# Designing a Helical Minibinder Against a DUF4783 Domain Protein

The target here is a DUF4783 domain-containing protein from Prevotellaceae, and the binder is a 65-residue minibinder. Everything called binding in this post, structures and outcomes alike, was computed, not measured.

Target sequence: MKKLLIALAMFASLSASAKQDADVLGVAFGSTCEETVQKLSKDYGTPKTQSADKLVYLNEMFEGFKADRVELGFQEVQGTTKLNQARFYFVCPSKAAAIAKMKSLAKKMETHYSVSYDEEDGGTAFYKGGSSPLGIGSLFTIFVSPYQGKWTCQLRYGKFQY

Starting binder, the first reference: QPPKGLSEDEYFDLLDKVWDIVIYKSSDSALALLDEKNLSEKDREWLEENIDYYAKIEKKFYRRR

Folding the sequences together gives this model.
């Protein structure tokens, strides 16, 4: 059986690694809010909501999956904004459907990144993968959580601190 | 003061903060945040349910100092 490993020693040596190319939707983490809006305008159009620290898009595609809600978050740094997080919500009618979505998303992400599976005591499972652009840790996690009598599958990048 | 229902955007904004607090601090800190917000009983219950789930998710996001 092939195992997908994310070695902690690899993370400790990131200072010697090649320049990171961590992105989401083709937008590099660290991009300004204006750059992000411009880059996404072709595929996502105008955001539902645009504020100083957040963009919200509804009903948009991620790698062939329809996300009910996409949030892009920004950290303000010295008078500019830097993309530091992204959150995709996939609303599902049941926990089983959300878990199936999580597994499908994890398989898609394995085409781009090293992805590992983890299960906490008490049976909650999640996936994590990629490498943080700024330090030790994963680029993203995929998990399920309750949502107002339904369930979500969530894909989360970050939160990264510049 | 009377409880206030959350709009969809307000709910997701708070959910995002709750997630960060559970992952980077603790479930107790997330519950304390909810205590500060004067939430409706239903919104509180939904967010507490999420805190329980987030507490079981890996806390391996490490930030450089």

The binder met the target through two helices, helix 1 and helix 3. The site lay mostly on the target's strands and mixed three kinds of surface: basic residues (Lys48, Lys54, Arg69, Arg87), aromatic ones (Tyr89, Phe126, Phe143, Tyr147, Trp151) and an acidic stretch (Asp118 to Glu120). At the start, binder Asp9, Asp13, Asp16 and Asp20 on helix 1 formed salt bridges with the target's basic residues, while Phe12 and Trp19 sat against its rings. On helix 3, Tyr53, Tyr54, Ile57 and Phe61 made mostly nonpolar contacts, and Lys60 paired with the target's Asp118.

Each design below changed the reference of the moment, and a mutation was carried forward only if the reference was replaced.

1. The first design carried p.Tyr53Trp, in helix 3. For this variant, the predicted binding affinity improved, and it became the new reference. Tyr53 had touched the target's Thr124, Pro146 and Trp151. Trp53 kept those and added Gly123, Val144 and Ser145, plus a hydrogen bond to the backbone of Val144. Tyr54 and Phe61 each lost a contact. The larger aromatic side chain probably paid for that by covering more of the surface.

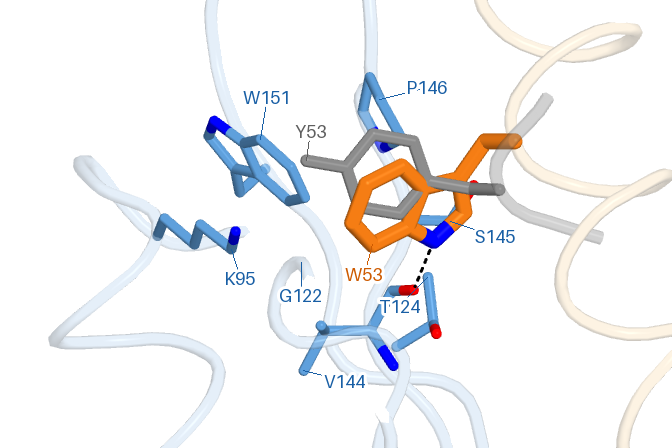
Close-up of p.Tyr53Trp, with the old side chain in gray, the new one in orange and target residues, including Thr124, Val144, Pro146 and Trp151, in blue. Throughout, dashed lines are the polar contacts of just the one model drawn; the text follows the consensus of the predictions, so the two can differ.

2. Next came p.Asp9Glu and p.Tyr11Phe in helix 1, with p.Tyr54Phe in helix 3. Note on this trio: it greatly weakened the predicted affinity for the target, so the reference stayed. Glu9 kept the salt bridge with the target's Arg69 but lost the one with Lys48. Phe11 still lay against Tyr147 and Gln148, and Phe54 rested on Phe143, where Tyr54 had made only light contacts. These modest changes don't explain so large a drop, and the three mutations can't be separated.

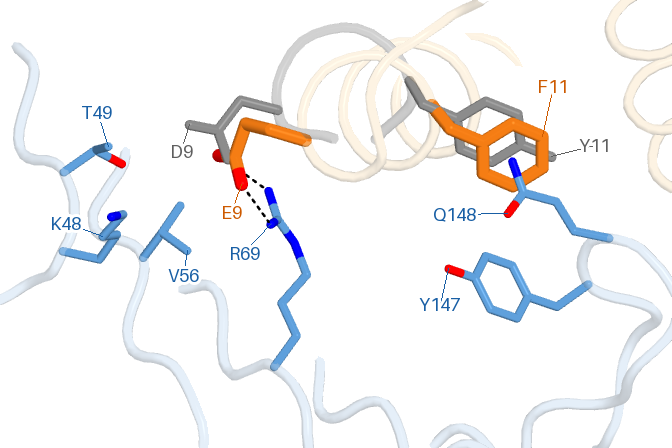
Close-up of p.Asp9Glu and p.Tyr11Phe near the target's Lys48, Arg69, Tyr147 and Gln148.

3. The mutation p.Phe12Ile fell in the middle of the helix 1 contact face. What it did, basically, was reduce predicted binding by a large margin, and the reference was kept. Phe12 had sat among the target's Arg69, Tyr89 and Tyr147. With Ile12, the model gave no trustworthy placement of the binder, so there are no new contacts to compare. Isoleucine is nonpolar too but has no ring, which suggests that this spot between two tyrosines relies on an aromatic side chain.

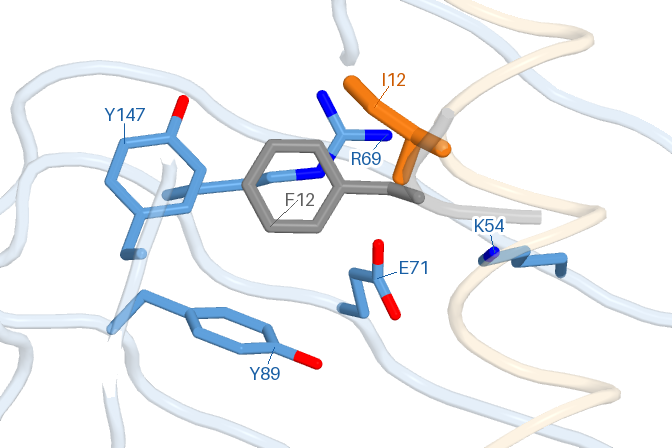
Close-up of p.Phe12Ile, laid onto the earlier design's pose, near the target's Arg69, Tyr89 and Tyr147.

4. Two helix 3 positions changed together, p.Asn50Leu and p.Lys60Tyr. With both made, the binder was expected to bind the target far worse, and the reference stood. Asn50 had only brushed the target's Ser145 and Pro146. Lys60 had done more, lying along Glu120, Thr124 and Phe126 with a hydrogen bond to Thr124. The variant had no reliable modelled pose, so its contacts can't say which mutation did the harm.

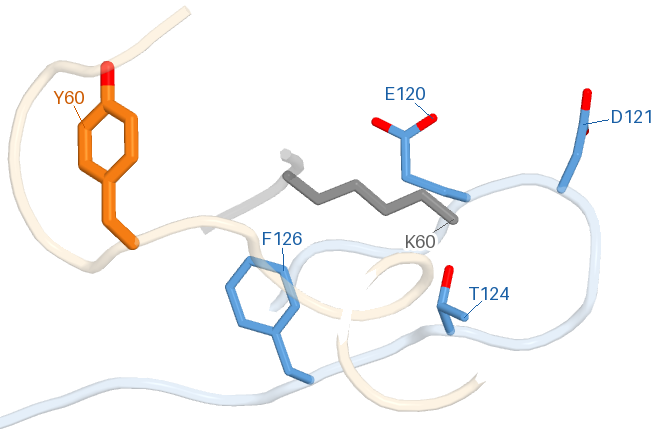
Close-up of p.Lys60Tyr, laid onto the earlier design's pose, near the target's Glu120, Asp121, Thr124 and Phe126.

5. This design combined p.Asp9Phe and p.Tyr24Trp in helix 1 with p.Lys60Met in helix 3. For the triple variant, the predicted binding affinity declined sharply, and the reference didn't move. Phe9 gave up the salt bridges with the target's Lys48 and Arg69 for faint contacts. Trp24 touched Lys159 as lightly as Tyr24 had. Met60 kept its neighbors Glu120, Thr124 and Phe126 but lost the hydrogen bond to Thr124. Swapping an acid for a nonpolar ring beside basic residues may have contributed, though the trio hides each share.

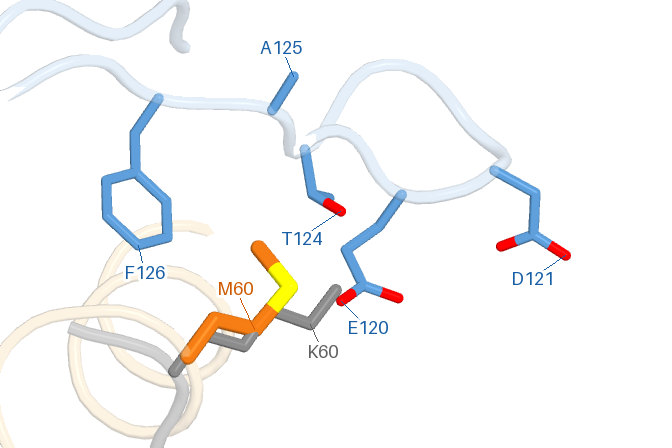
Close-up of p.Lys60Met near the target's Glu120, Thr124, Ala125 and Phe126.

6. Position 53 was revisited with p.Trp53Ser. Note on this mutation: it greatly weakened the modelled affinity for the target, and Trp53 stayed in the reference. Ser53 kept only a slight touch on the target's Ser145, losing the broad contact from Gly123 to Trp151 and the hydrogen bond to the backbone of Val144. The binder also shifted, and new contacts from Tyr54, Ile57 and Phe61 didn't make up the loss. Serine is probably too small to fill the space tryptophan had covered.

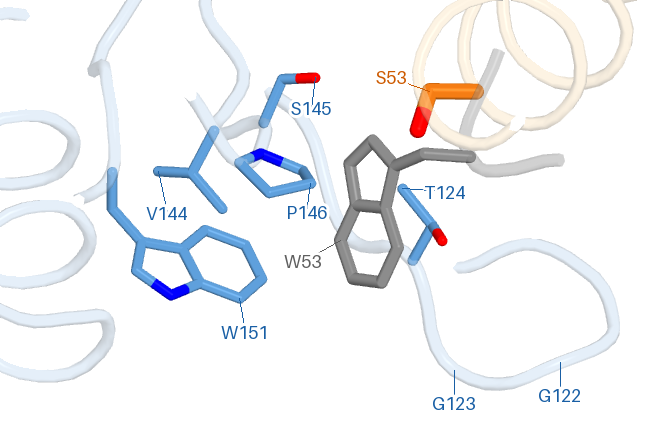
Close-up of p.Trp53Ser near the target's Thr124, Val144, Ser145, Pro146 and Trp151.

7. One turn earlier in helix 3, the mutation was p.Glu49Phe. What it did, basically, was cut predicted binding heavily, leaving the reference as it was. Glu49 had rested against the target's Pro146, and so did Phe49. The difference showed elsewhere: the binder shifted, Trp19 lost Phe143, Trp53 lost Gly123 and Lys56 lost Thr124. A plausible reading is that the bulkier ring could be accommodated only at its neighbors' expense.

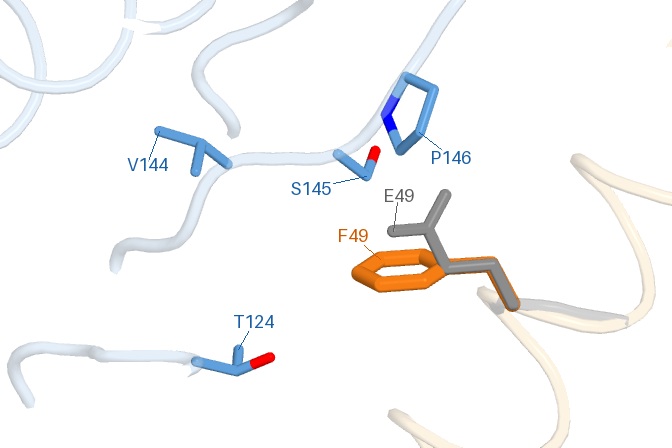
Close-up of p.Glu49Phe, with the old binder laid onto the new pose, near the target's Thr124, Val144, Ser145 and Pro146.

8. Back in helix 1, p.Asp13Gln was made alone. With this mutation, the binder was predicted to bind the target worse, and the reference was retained. Asp13 had formed a salt bridge with the target's Lys54. Gln13 only grazed Arg69, and nearby Asp9 lost its salt bridge with Lys48. Glutamine is polar but uncharged, so it can't replace an acid's attraction to lysine, which likely accounts for the drop.

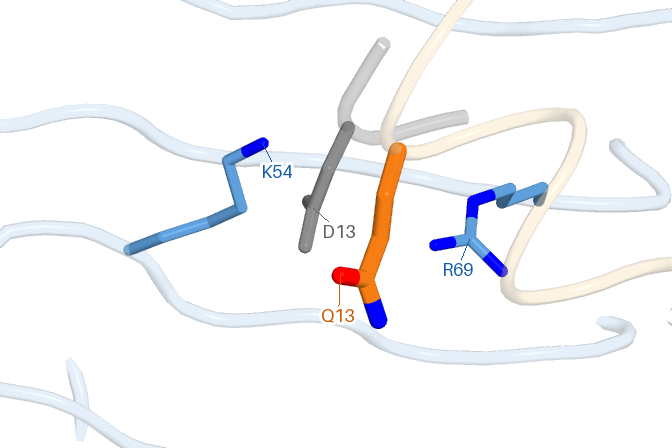
Close-up of p.Asp13Gln near the target's Lys54 and Arg69.

9. Three mutations came together: p.Asp9Pro and p.Tyr11Phe in helix 1, and p.Lys60Ala in helix 3. For this variant, the predicted binding affinity declined by a wide margin, and the reference remained. Asp9 had bridged the target's Lys48 and Arg69, Tyr11 had covered Tyr147 and Gln148, and Lys60 had reached Thr124. No dependable pose emerged to show what replaced them. Proline fits poorly inside a helix and alanine is short, but neither can be singled out.

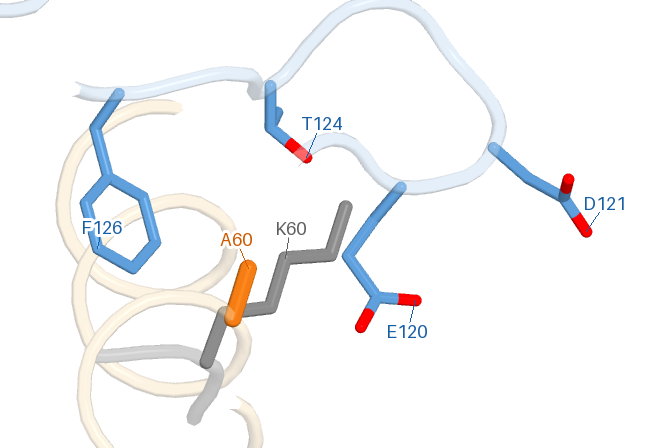
Close-up of p.Lys60Ala, laid onto the earlier design's pose, near the target's Glu120, Asp121, Thr124 and Phe126.

10. The mutation p.Tyr54Gln stood alone in helix 3. Note on this one: it weakened the computed affinity for the target by a large margin, and the reference held. Tyr54 had only light contacts with the target's Phe143, Ser145, Gln154 and Arg156, and Gln54 had no lasting ones. Across the interface, Asp16 lost its hydrogen bond to Tyr89 and Asp20 its salt bridge with Arg87. Losing the aromatic ring may matter here, but the light original contacts don't fully explain the size of the drop.

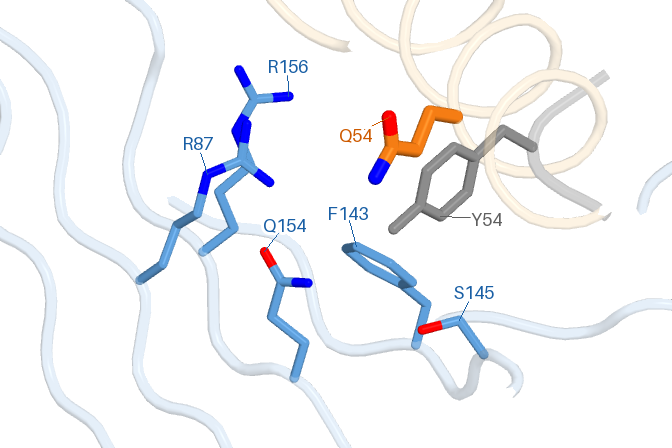
Close-up of p.Tyr54Gln near the target's Arg87, Phe143, Ser145, Gln154 and Arg156.

11. Position 60 was then tested by itself with p.Lys60Gln. What it did, basically, was leave predicted binding about as it was, so the reference wasn't replaced. Gln60 stayed beside the target's Glu120, Thr124 and Phe126, kept the hydrogen bond to Thr124 and added one to that residue's backbone. Lysine's positive charge therefore seemed dispensable in this setting, as long as the side chain kept its reach.

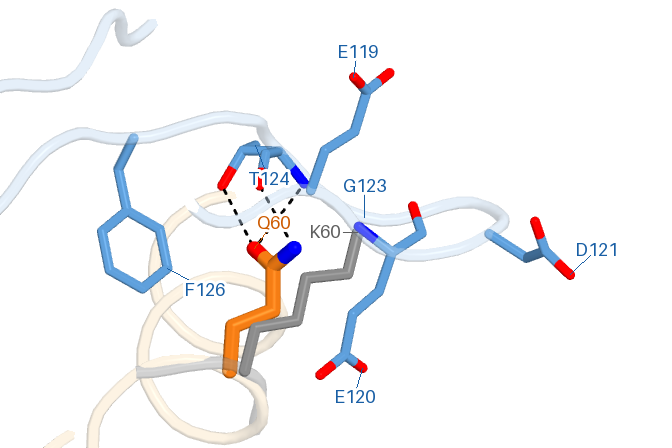
Close-up of p.Lys60Gln near the target's Glu120, Asp121, Thr124 and Phe126.

12. Two nonpolar residues of helix 3 changed as a pair, p.Ile57Leu and p.Phe61Met. With both made, the binder was expected to bind the target better, and the pair entered the reference. Ile57 had touched the target's Phe143, and Leu57 added Thr124. Phe61 had contacted Phe126, Lys128 and Thr141, whereas Met61 lay against Phe126 and Phe143. The flexible methionine may have suited these two rings, but the gain belongs to the pair.

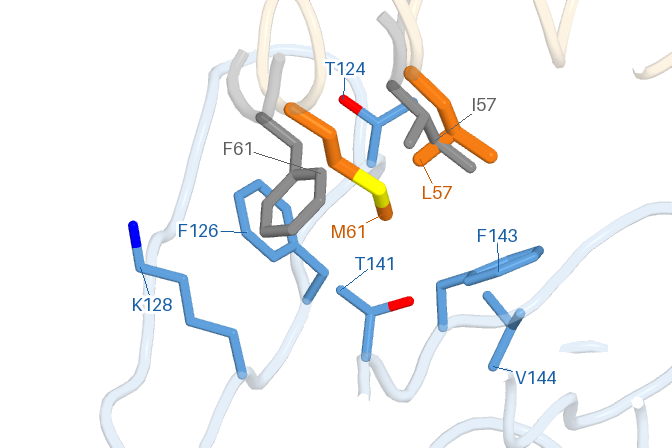
Close-up of p.Ile57Leu and p.Phe61Met near the target's Thr124, Phe126, Thr141 and Phe143.

13. This design joined p.Tyr24Glu in helix 1 to p.Asn50Thr and p.Lys60Leu in helix 3. For the combined variant, the predicted binding affinity improved, and all three mutations were carried forward. Glu24 formed a salt bridge with the target's Lys159, which Tyr24 had only grazed. Thr50 gained a hydrogen bond to the backbone of Pro146. Leu60 gave up lysine's hydrogen bonds but nestled against Asp118, Glu119, Thr124, Ala125 and Phe126. The new pairing of opposite charges is a likely contributor, though no single mutation can claim the gain.

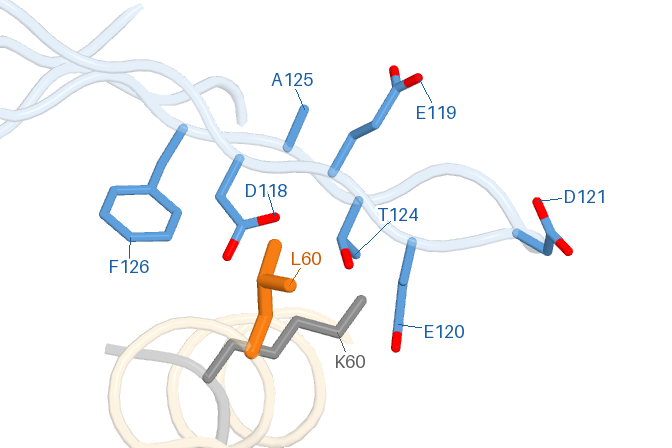
Close-up of p.Lys60Leu near the target's Asp118, Glu119, Thr124, Ala125 and Phe126.

14. Two helix 3 positions went back to their starting residues, p.Trp53Tyr and p.Leu60Lys. Note on this pair: it weakened the predicted affinity for the target, and the reference was unchanged. Tyr53 lost the target's Gly123 and Val144, including the hydrogen bond to the latter's backbone. Lys60 regained Glu120 and a hydrogen bond to the backbone of Thr124, while Arg63 lost its salt bridge with Asp118. The smaller ring at 53 probably contributed, but the pair leaves its share open.

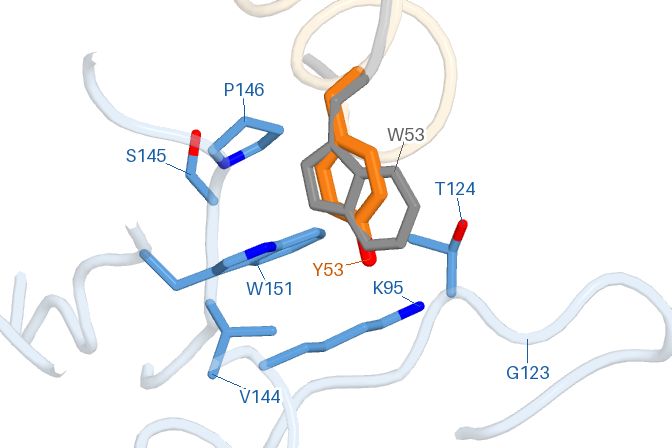
Close-up of p.Trp53Tyr near the target's Gly123, Val144, Ser145, Pro146 and Trp151.

15. Near the end of the chain, in a loop, the mutation was p.Arg63Phe. What it did, basically, was leave predicted binding much as it was, and the reference stayed in place. Arg63 had formed a salt bridge with the target's Asp118, and Phe63 found no stable contact. That charge pair was apparently worth little in the model, perhaps because it sat at the edge of the interface.

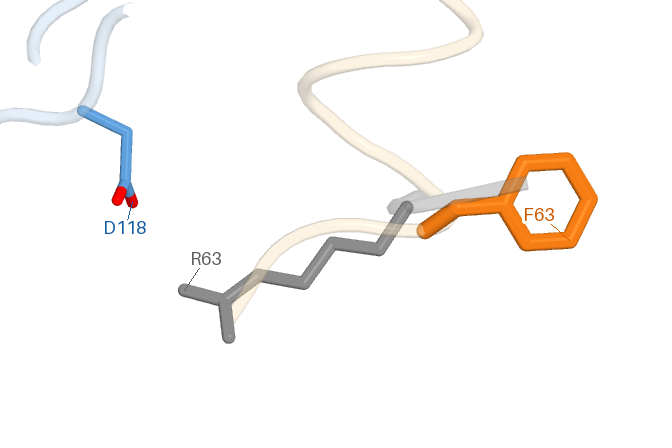
Close-up of p.Arg63Phe near the target's Asp118.

16. This design held p.Asp13Pro and p.Leu15Phe in helix 1, plus p.Leu57His in helix 3. With all three made, the binder was predicted to bind the target far worse, and the reference was kept. Pro13 lost the salt bridge with the target's Lys54. Phe15 gained Tyr89 beside Tyr147, while His57 dropped Phe143 and barely reached Thr124. Proline's poor fit within a helix is one likely cause, but the three effects remain tangled.

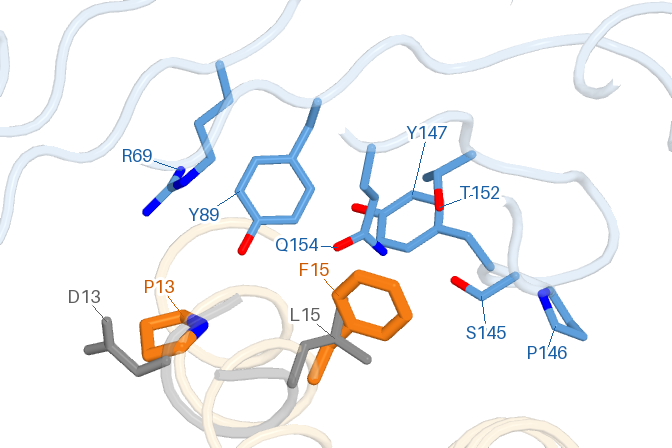
Close-up of p.Asp13Pro and p.Leu15Phe near the target's Arg69, Tyr89, Pro146 and Tyr147.

17. Two aromatic residues of helix 1 were exchanged for other aromatics, p.Phe12Tyr and p.Trp19Phe. For this variant, the predicted binding affinity held steady, and the reference wasn't replaced. Tyr12 kept the target's Arg69, Tyr89 and Tyr147 and added a hydrogen bond to Tyr147. Phe19 still touched Phe143 and Arg156. Keeping a ring at both positions probably preserved most of what mattered.

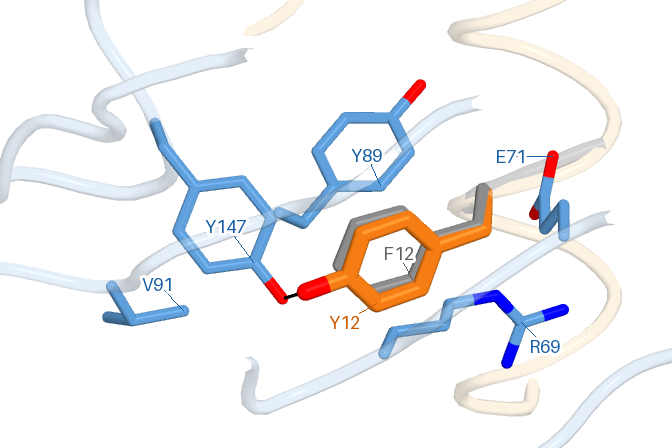
Close-up of p.Phe12Tyr near the target's Arg69, Glu71, Tyr89 and Tyr147.

18. Three neighbors in helix 1 changed: p.Glu8Tyr, p.Asp9Arg and p.Phe12Trp. Note on this trio: it left the modelled affinity for the target about as it was, and the reference stood. Tyr8 formed a hydrogen bond to the target's Arg69. Arg9 lost both of Asp9's salt bridges, as expected for a positive charge facing Lys48 and Arg69. Trp12 kept Phe12's contacts and added a hydrogen bond to Tyr147. Gains at 8 and 12 may have offset the loss at 9.

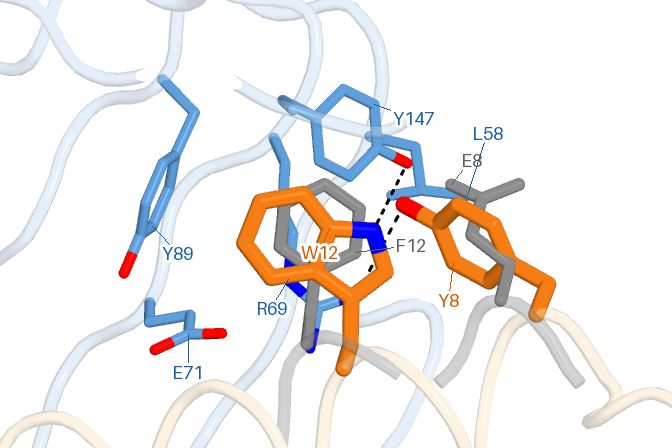
Close-up of p.Glu8Tyr and p.Phe12Trp near the target's Leu58, Arg69, Tyr89 and Tyr147.

19. Another design altered three helix 3 contacts at once, p.Trp53Ile, p.Tyr54Ser and p.Met61Leu. What it did, basically, was reduce predicted binding drastically, and the reference was retained. Trp53 had spanned the target from Gly123 to Trp151, Tyr54 had a hydrogen bond to Gln154, and Met61 had touched Phe126 and Phe143. No believable pose was found for the variant. Removing two aromatic side chains together is a plausible cause, though the trio can't be untangled.

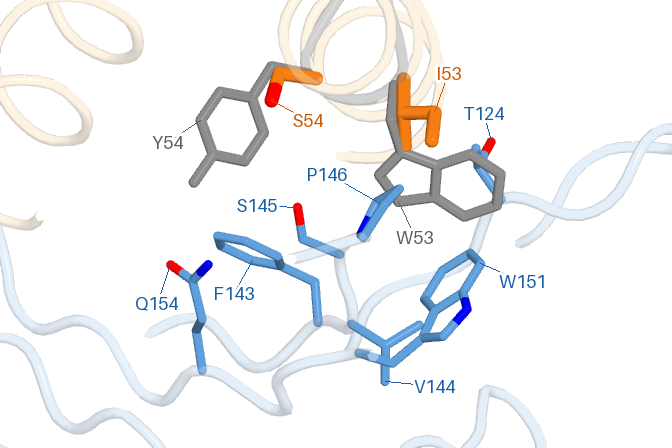
Close-up of p.Trp53Ile and p.Tyr54Ser, laid onto the earlier design's pose, near the target's Thr124, Val144, Pro146, Trp151 and Gln154.

The best design overall was therefore the reference set by the thirteenth. It carried Glu24, Thr50, Trp53, Leu57, Leu60 and Met61, and was predicted to bind far better than the starting binder.

Final binder: QPPKGLSEDEYFDLLDKVWDIVIEKSSDSALALLDEKNLSEKDREWLEETIDWYAKLEKLMYRRR

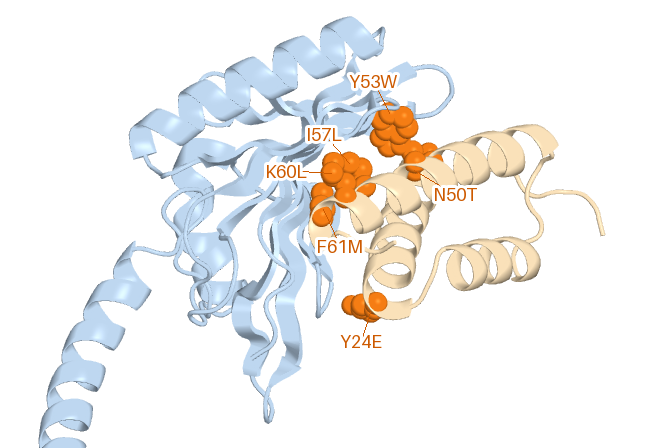
The whole final complex, with the target in pale blue, the binder in pale orange and the side chains that differ from the start as orange spheres.

**What this target wants from a binder**

The predictions favor a broad aromatic side chain at position 53, against the target's Thr124, Val144, Pro146 and Trp151. Tryptophan beat tyrosine there, and serine fared far worse. Position 12, between the target's Tyr89 and Tyr147, also favors a ring: isoleucine alone was very costly, while tyrosine and tryptophan held steady in combinations. Tyr54 is best left alone, since glutamine was costly by itself and phenylalanine and serine appeared only in losing groups.

Helix 1 should offer acids to the target's basic residues. Asp13, facing Lys54, has the clearest support. Glu24, facing Lys159, came in with a winning trio. Asp9 is less certain, because arginine there was tolerated alongside two other mutations.

Leu57 and Met61 suit the nonpolar patch around Phe126 and Phe143, though they were tested as a pair. Position 60 is more permissive: glutamine matched lysine, and leucine arrived with a winning group. Thr50 shares that group's credit. Arg63 appears optional.

What to avoid is a bulky ring at position 49, which disturbed contacts elsewhere, and the loss of the acid at 13. Proline within helix 1 is also a poor bet, although it was only ever tried alongside other mutations.